# Fitting a nanobody to a helix-turn-helix protein

A leucine on a short loop between two helices is the landmark of this site on the target, a helix-turn-helix domain-containing protein. With a nearby isoleucine and methionine, it forms a hydrophobic patch bordered by polar and charged side chains. All the structures and outcomes described here are computed predictions, and none comes from an experiment.

Target sequence: MFRNIRTKVATIPANNLRYYRIMKLMTQRELAKASGVSQVTISFTETMQSEPMGLTKQKLARALKVAPEKIFPPRGRGK

Starting nanobody (VHH): QVQLVESGGGLVQAGDSLRVSCAGSGFTFSKAYMGWFRQAPGKEREFVASILSSSSTYYADSVRGRFTISRDNAESMMYLQMNSLKPEDTAVYYCAALDVDGLTYDDENVKLYWGQGTQVTVSS

Predicted complex (target, then binder):
Amino acid sequence: MFRNIRTKVATIPANNLRYYRIMKLMTQRELAKASGVSQVTISFTETMQSEPMGLTKQKLARALKVAPEKIFPPRGRGK
Amino acid sequence: QVQLVESGGGLVQAGDSLRVSCAGSGFTFSKAYMGWFRQAPGKEREFVASILSSSSTYYADSVRGRFTISRDNAESMMYLQMNSLKPEDTAVYYCAALDVDGLTYDDENVKLYWGQGTQVTVSS
Repeated sequence: MFRNIRTKVATIPANNLRYYRIMKLMTQRELAKASGVSQVTISFTETMQSEPMGLTKQKLARALKVAPEKIFPPRGRGK
Repeated sequence: QVQLVESGGGLVQAGDSLRVSCAGSGFTFSKAYMGWFRQAPGKEREFVASILSSSSTYYADSVRGRFTISRDNAESMMYLQMNSLKPEDTAVYYCAALDVDGLTYDDENVKLYWGQGTQVTVSS
């Protein structure tokens, strides 16, 4: 597996975190407060600069009241 | 300056319908993402419904099928039609707006604006 912290993060799958956050009219700061996940982590997740751990995914999903698989679809599927 | 003014709240009986309205000014209404939140006594404010500038809508599970959000960009108005009201719908209903020019990705500079709220009380 080839990985580069800047240029080759194409292995990070797309997600729908920004979509669901916006549809619920939440700022990143509001989601951070509600989920206990840092705003930096939320920003990096939305811009596909990192993939969050499973616990972090669950915290975000719980705060948004959206099933985790809708926010973070399984890899290899159409989004 | 951004202003959001809610109206149309009141006291109704369970099973009744009520429409609340939000008048917006001080921003480009047609480009804003807008929505309704509510807060019952002793509870946290919760999301009810949203309508994006594209007119795409999204509803909390507790109101889906009973409430309808809509907007009239020509009049700078947003509405929430609430049907089949239940006592659990009793709350202050707040209008909210994200004043965005079609972009919401940088939240350090994006603000969510709030109205003062309108009381809806549903008696059994």

Residues are numbered sequentially along each chain, not by an antibody scheme. At the start, the binder's Phe37, Ser50 and Leu112 surround that leucine, target Leu25, while its Tyr33, Phe47, Leu52 and Tyr58 cover target Ile22, Met23 and Lys24. In CDR3, the third binding loop, Tyr105 rests on target Arg18 and Asp107 forms a salt bridge with target Arg21.

## 1. Tyr33 to Asn and Tyr58 to Leu

The binder's Tyr33, in CDR1, lies against target Ile22, and its Tyr58, in CDR2, against target Met23 and Lys24. Replacing them with Asn and Leu is predicted to be strongly deleterious, so the starting design stays. The mutant cannot be placed reliably on the target. Lost hydrophobic contact may be the cause, but the two substitutions cannot be judged separately here.

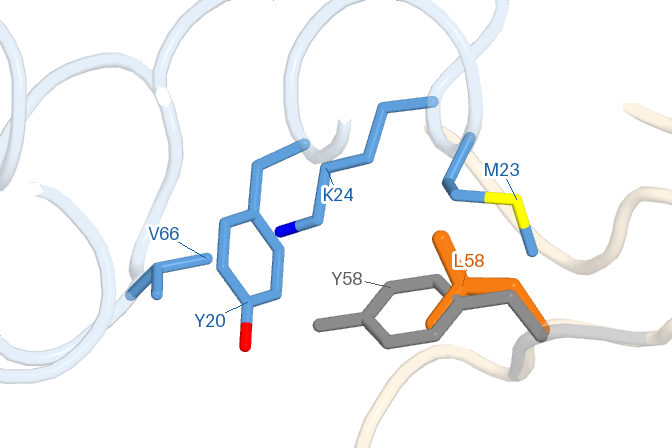
Tyr58 to Leu on the earlier pose, with the old side chain gray, the new one orange, and target Tyr20, Met23, Lys24 and Val66 blue. Only one of the repeated predictions is pictured each time, with dashes for its possible hydrogen bonds; the text goes by what most predictions agree on, which may be fewer bonds.

## 2. Ser56 to Val

Ser56, in CDR2, has no consistent contact with the target. Valine here is predicted to be neutral and is not kept. It only grazes target Met23, probably burying too little surface to matter.

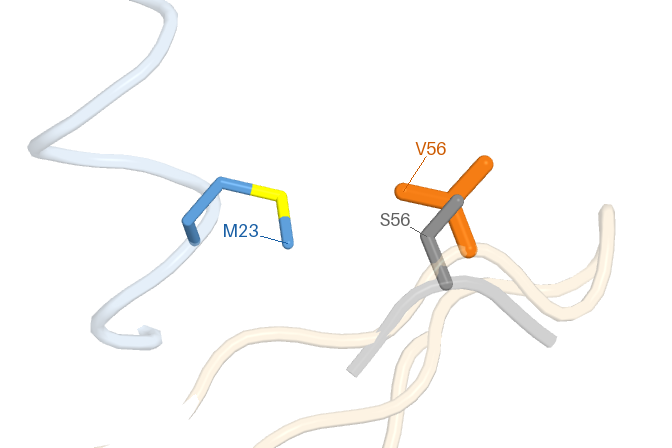
Ser56 to Val beside target Met23.

## 3. Tyr33 to Val

This mutant replaces the ring of Tyr33, which rests on target Ile22, with a short, branched side chain. The substitution is predicted to be beneficial, and the mutant becomes the best design so far.

Val33 touches both Ile22 and Leu25 of the target, suggesting that a compact aliphatic group fits this patch better than a bulky ring. Contacts also shift in the binder's CDR3: Tyr105 leaves target Arg18 for Gln39 and Val40, and Asp106 pairs with target Arg21 in place of Asp107.

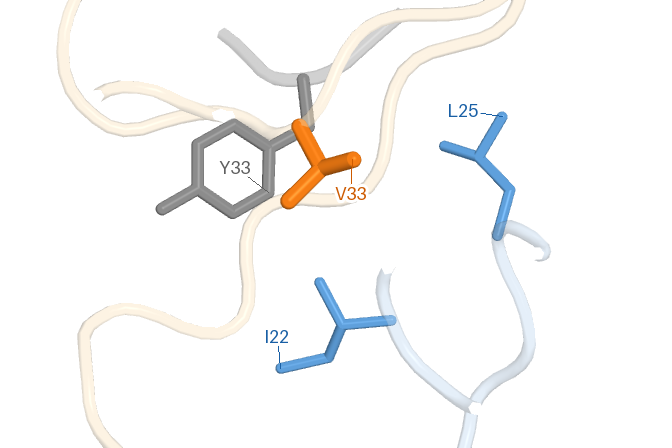
Tyr33 to Val with target Ile22 and Leu25.

## 4. Met34 to Asn

Met34, in CDR1, makes only glancing contact with target Leu25. Against the Val33 design, asparagine is predicted to be strongly deleterious. Asn34 brushes the same leucine, so the contacts do not explain the result. This position usually points into a nanobody's core, where a polar amide could unsettle the fold.

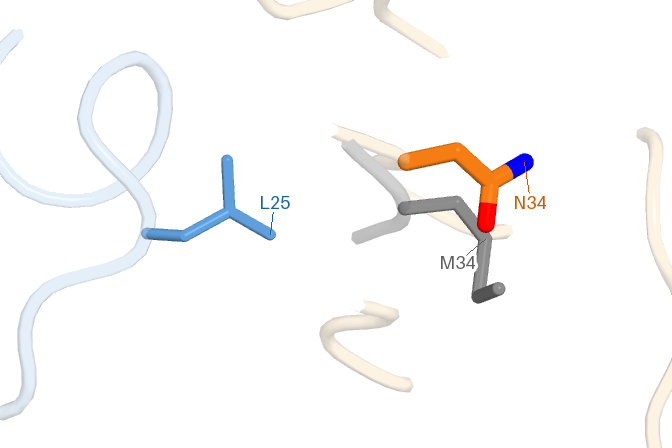
Met34 to Asn near target Leu25.

## 5. Ser50 to Tyr and Ala96 to Met

Ser50, in CDR2, hydrogen-bonds to the backbone of target Met23, while Ala96, at the base of CDR3, just reaches target Leu25. Enlarging both is predicted to be strongly deleterious, and no dependable binding pose emerges. Either larger side chain could crowd the target's loop, and tyrosine is unlikely to preserve serine's hydrogen bond.

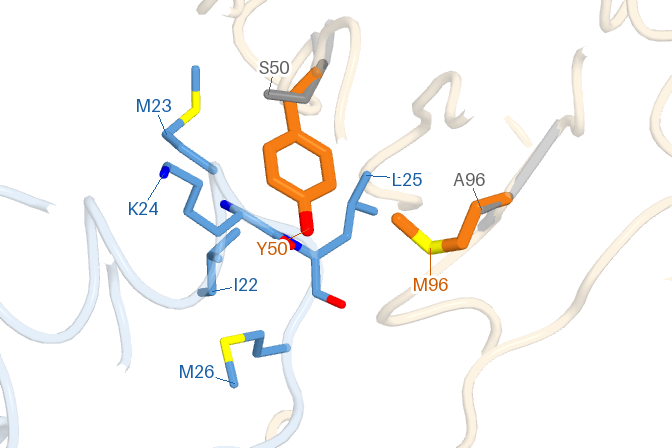
Ser50 to Tyr and Ala96 to Met on the earlier pose, with target residues Ile22 through Met26.

## 6. Leu103 to Gln and Tyr105 to Phe

In CDR3, Leu103 skims target Arg18, and Tyr105 lies on target Gln39 and Val40. Together these substitutions are predicted to be deleterious. Gln103 finds no lasting partner, and Phe105 sits against target Thr47 instead. The ring's relocation may be costly, though this mutant does not isolate it.

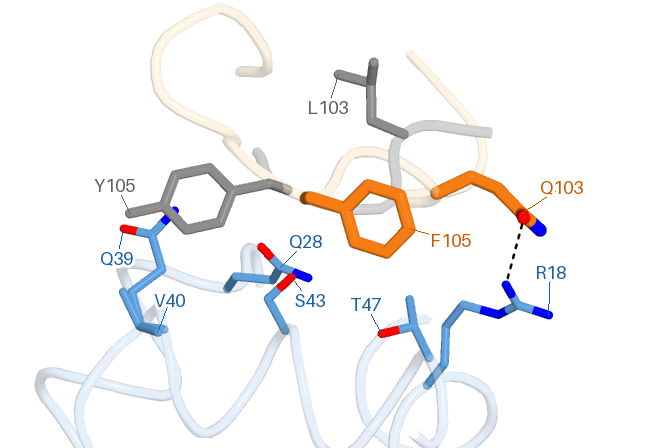
Leu103 to Gln and Tyr105 to Phe among target residues including Arg18, Gln39, Val40 and Thr47.

## 7. Tyr58 to Arg

In the best design so far, Tyr58 spans target Tyr20, Met23 and Lys24. An arginine in its place is predicted to be strongly deleterious. Of those partners, Arg58 holds only Met23. This surface offers a ring, a thioether and the hydrocarbon stem of a lysine, so it probably suits a hydrophobic side chain better than another positive charge.

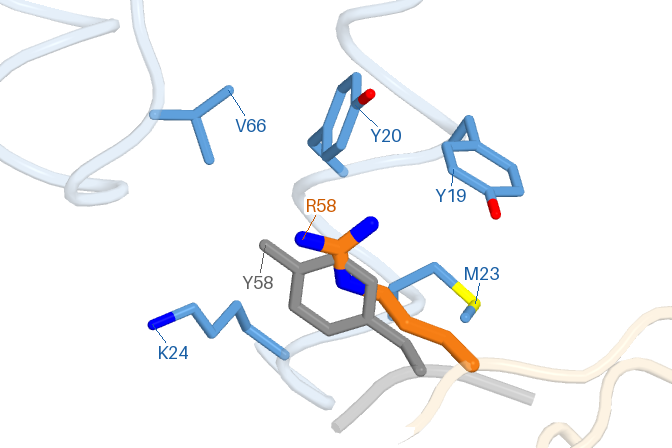
Tyr58 to Arg with target Tyr19, Tyr20, Met23, Lys24 and Val66.

## 8. Val33 to Pro

Val33 bridges target Ile22 and Leu25. Proline, similar in size but cyclic, is predicted to be deleterious, so valine stays. Pro33 retains only the Ile22 contact. Elsewhere, binder Leu112 loses target Leu25 and binder Tyr105 gains target Ile22. Proline's constrained backbone may reshape the surface that encloses the target's leucine.

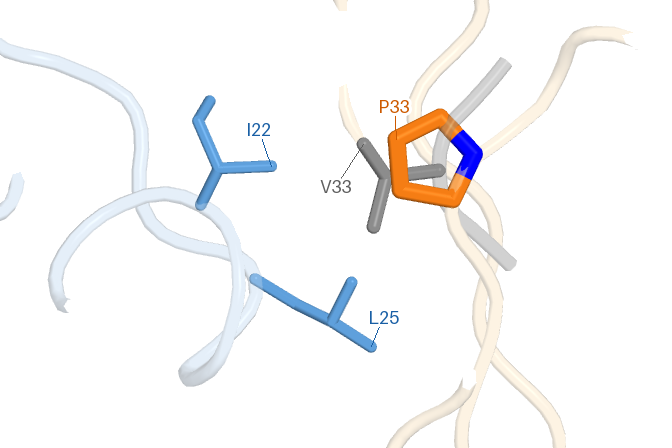
Val33 to Pro beside target Ile22 and Leu25.

## 9. Asp106 to Asn

Asp106, in CDR3, forms a salt bridge with target Arg21, lies against target Gln28, and makes backbone-mediated hydrogen bonds with target Gln28 and Gln39. Removing its charge is predicted to be neutral, and the best design so far is unchanged. Asn106 has no persistent target contact, which leaves the tolerance unexplained. Perhaps the neighboring binder Asp107 can compensate.

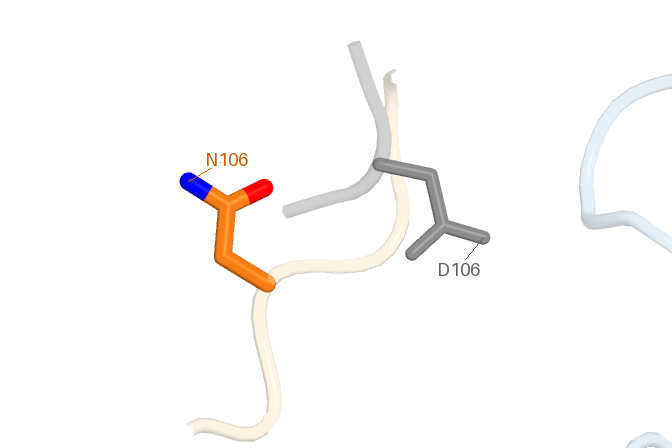
Asp106 to Asn, with the old binder laid onto the new pose and no target residue near enough to draw.

## 10. Tyr58 to Arg and Thr104 to Asn

Tyr58 covers target Tyr20, Met23 and Lys24. Thr104, in CDR3, touches target Thr47 and hydrogen-bonds through its backbone to target Gln28 and Ser43. The double substitution is predicted to be strongly deleterious.

Arg58 still meets target Tyr20 and Met23, but brings its charge close to target Lys24. Asn104 disengages, and binder Tyr105 regains target Arg18. Since Arg58 alone carries a large penalty, it may account for this one, with charge repulsion a plausible contributor.

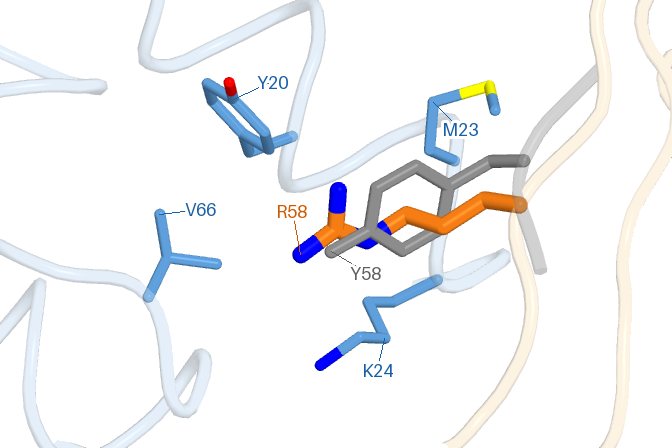
Tyr58 to Arg facing target Tyr20, Met23, Lys24 and Val66.

## 11. Gly35 to Ile and Leu103 to Met

Gly35, in CDR1, lightly contacts target Leu25, as Leu103 does target Arg18. This pair of substitutions is predicted to be strongly deleterious, leaving the binder's placement uncertain. Isoleucine may fill space that the target's leucine needs, although a contribution from Met103 cannot be excluded.

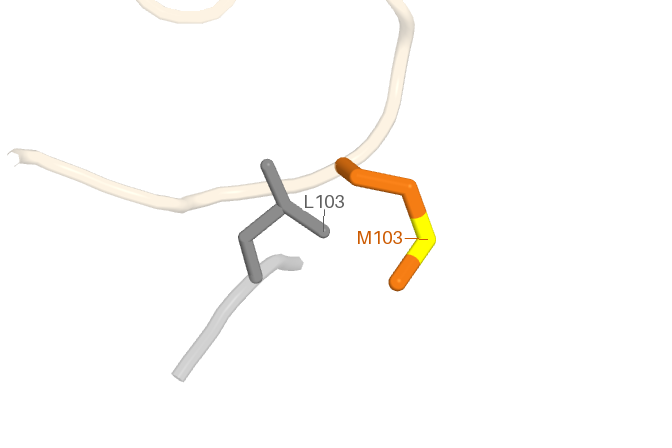
Leu103 to Met on the earlier pose, with no target residue close enough to show.

## 12. Asp106 to Asn and Asp107 to Glu

Asp106 engages target Arg21, Gln28 and Gln39, whereas Asp107 has no regular partner. The combined change is predicted to be neutral and is not carried forward. Asn106 lets go, but Glu107 takes up the salt bridge to target Arg21, rests on target Gln28 and bonds to its backbone. Apparently either position can supply the acid.

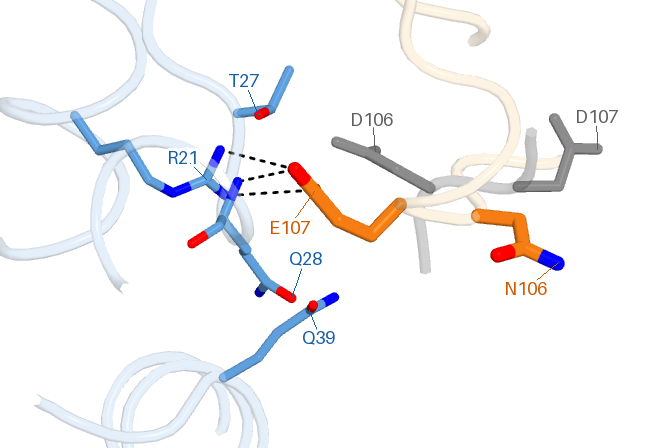
Asp106 to Asn and Asp107 to Glu, with the old binder on the new pose, near target Arg21, Thr27, Gln28 and Gln39.

## 13. Leu112 to Asp

Leu112, late in CDR3, presses against target Leu25. Aspartate there is predicted to be strongly deleterious, and the modelled complex is too uncertain to assign contacts. A short carboxylate offers little hydrophobic surface to a leucine, and the target's nearby Glu30 may repel it.

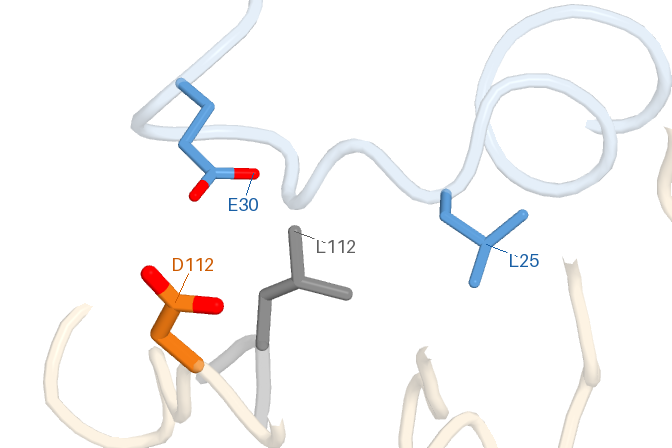
Leu112 to Asp with target Leu25 and Glu30.

## 14. Val33 to Asp and Tyr105 to Thr

Val33 sits on target Ile22 and Leu25, and Tyr105 on target Gln39 and Val40. Exchanging them for Asp and Thr is predicted to be strongly deleterious. No trustworthy pose results. Burying a charge in the hydrophobic patch is a likely cost, and losing the aromatic ring may be another.

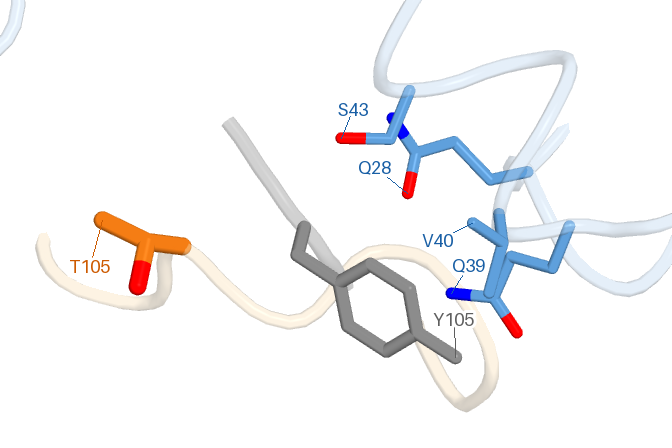
Tyr105 to Thr on the earlier pose, beside target Gln28, Gln39, Val40 and Ser43.

## 15. Thr104 to Gly and Tyr105 to Phe

Thr104 contacts target Gln28, Ser43 and Thr47, next to Tyr105 on target Gln39 and Val40. Trimming both is predicted to be deleterious. Gly104 merely brushes target Arg18, while Phe105 again settles on target Thr47. Glycine may loosen the loop, but its share of the penalty is unclear.

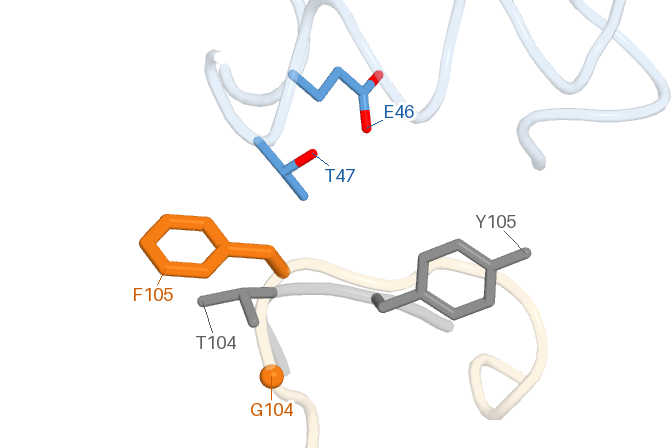
Thr104 to Gly and Tyr105 to Phe, with the old binder on the new pose, near target Glu46 and Thr47.

## 16. Tyr105 to Phe

Here the only change is removal of the hydroxyl from Tyr105, which contacts target Gln39 and Val40. This alone is predicted to be deleterious. Phe105 gains a hydrogen bond from its backbone to target Gln28, but moves to target Thr47, as in both earlier mutants containing it. The hydroxyl may therefore help position the ring, although no specific hydrogen bond from it is evident.

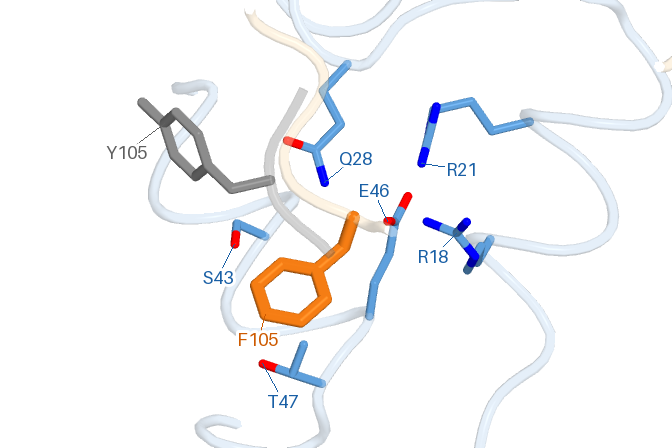
Tyr105 to Phe, with the old binder on the new pose, among target residues including Gln28, Ser43 and Thr47.

## 17. Tyr58 to Leu and Leu112 to Lys

Tyr58 lies across target Tyr20, Met23 and Lys24, and Leu112 against target Leu25. The two substitutions together are predicted to be beneficial, and both join Val33 in the best design so far.

Leu58 preserves the tyrosine's partners, so a ring seems unnecessary there. Lys112 still leans on target Leu25, and adds a hydrogen bond to its backbone and a salt bridge with target Glu30. Lysine's hydrocarbon stem and charged tip plausibly suit this border between hydrophobic and acidic surface, but neither substitution is tested alone.

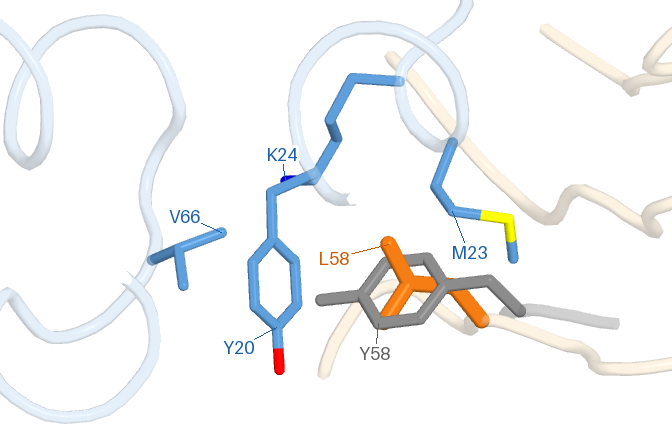
Tyr58 to Leu against target Tyr20, Met23, Lys24 and Val66.

## 18. Asp107 to Glu

In the updated design, Asp107 makes no sustained contact with the target. Lengthening it is predicted to be neutral, so aspartate remains. Glu107 reaches target Gln28 and bonds to its backbone. However, binder Asp106 loses its own backbone's bond to that glutamine, and binder Val110 leaves target Thr27. The gains and losses appear to cancel.

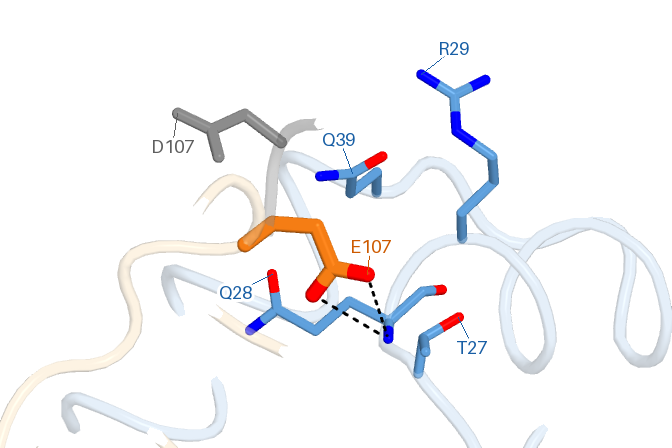
Asp107 to Glu with target Thr27, Gln28, Arg29 and Gln39.

## What this target wants from a binder

The overall best design is mutant 17, carrying Tyr33 to Val, Tyr58 to Leu and Leu112 to Lys. It is predicted to be far better than the start, with moderate confidence in its modelled interface.

Final sequence: QVQLVESGGGLVQAGDSLRVSCAGSGFTFSKAVMGWFRQAPGKEREFVASILSSSSTLYADSVRGRFTISRDNAESMMYLQMNSLKPEDTAVYYCAALDVDGLTYDDENVKKYWGQGTQVTVSS

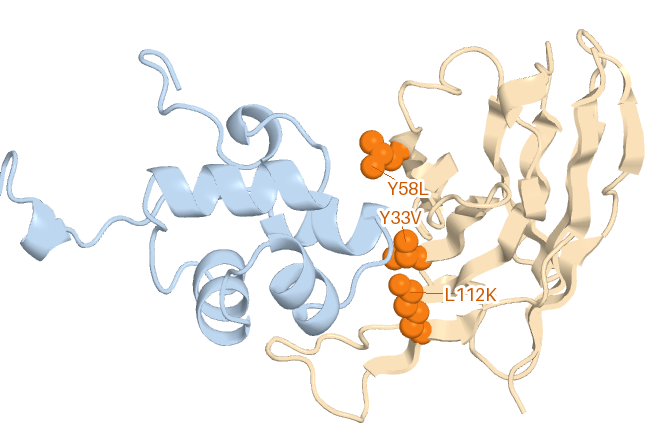
The whole final complex, with the target pale blue, the binder pale orange, and binder Val33, Leu58 and Lys112 as orange spheres.

The predictions favor a close hydrophobic fit around target Ile22, Met23, Lys24 and Leu25, supplied by the binder's Val33, Phe37, Phe47, Leu52, Leu58 and Leu98. Position 33 does best with compact valine, and position 58 accepts leucine or tyrosine. Small Ser50 adds a hydrogen bond to the target's backbone.

Around that patch, they favor complementary polar groups: a lysine at binder position 112 that reaches past target Leu25 to Glu30, and an acid at 106 or 107 facing target Arg21, though Asp106 itself is replaceable. Binder Thr104 and Tyr105 line the target helix bearing Gln39, Ser43 and Thr47, with tyrosine preferred to phenylalanine.

In the binder, the predictions argue against proline at 33, asparagine at 34, arginine at 58 and aspartate at 112. With less certainty, because the evidence comes from double mutants, they also disfavor asparagine or aspartate at 33 and added bulk at 35, 50 and 96.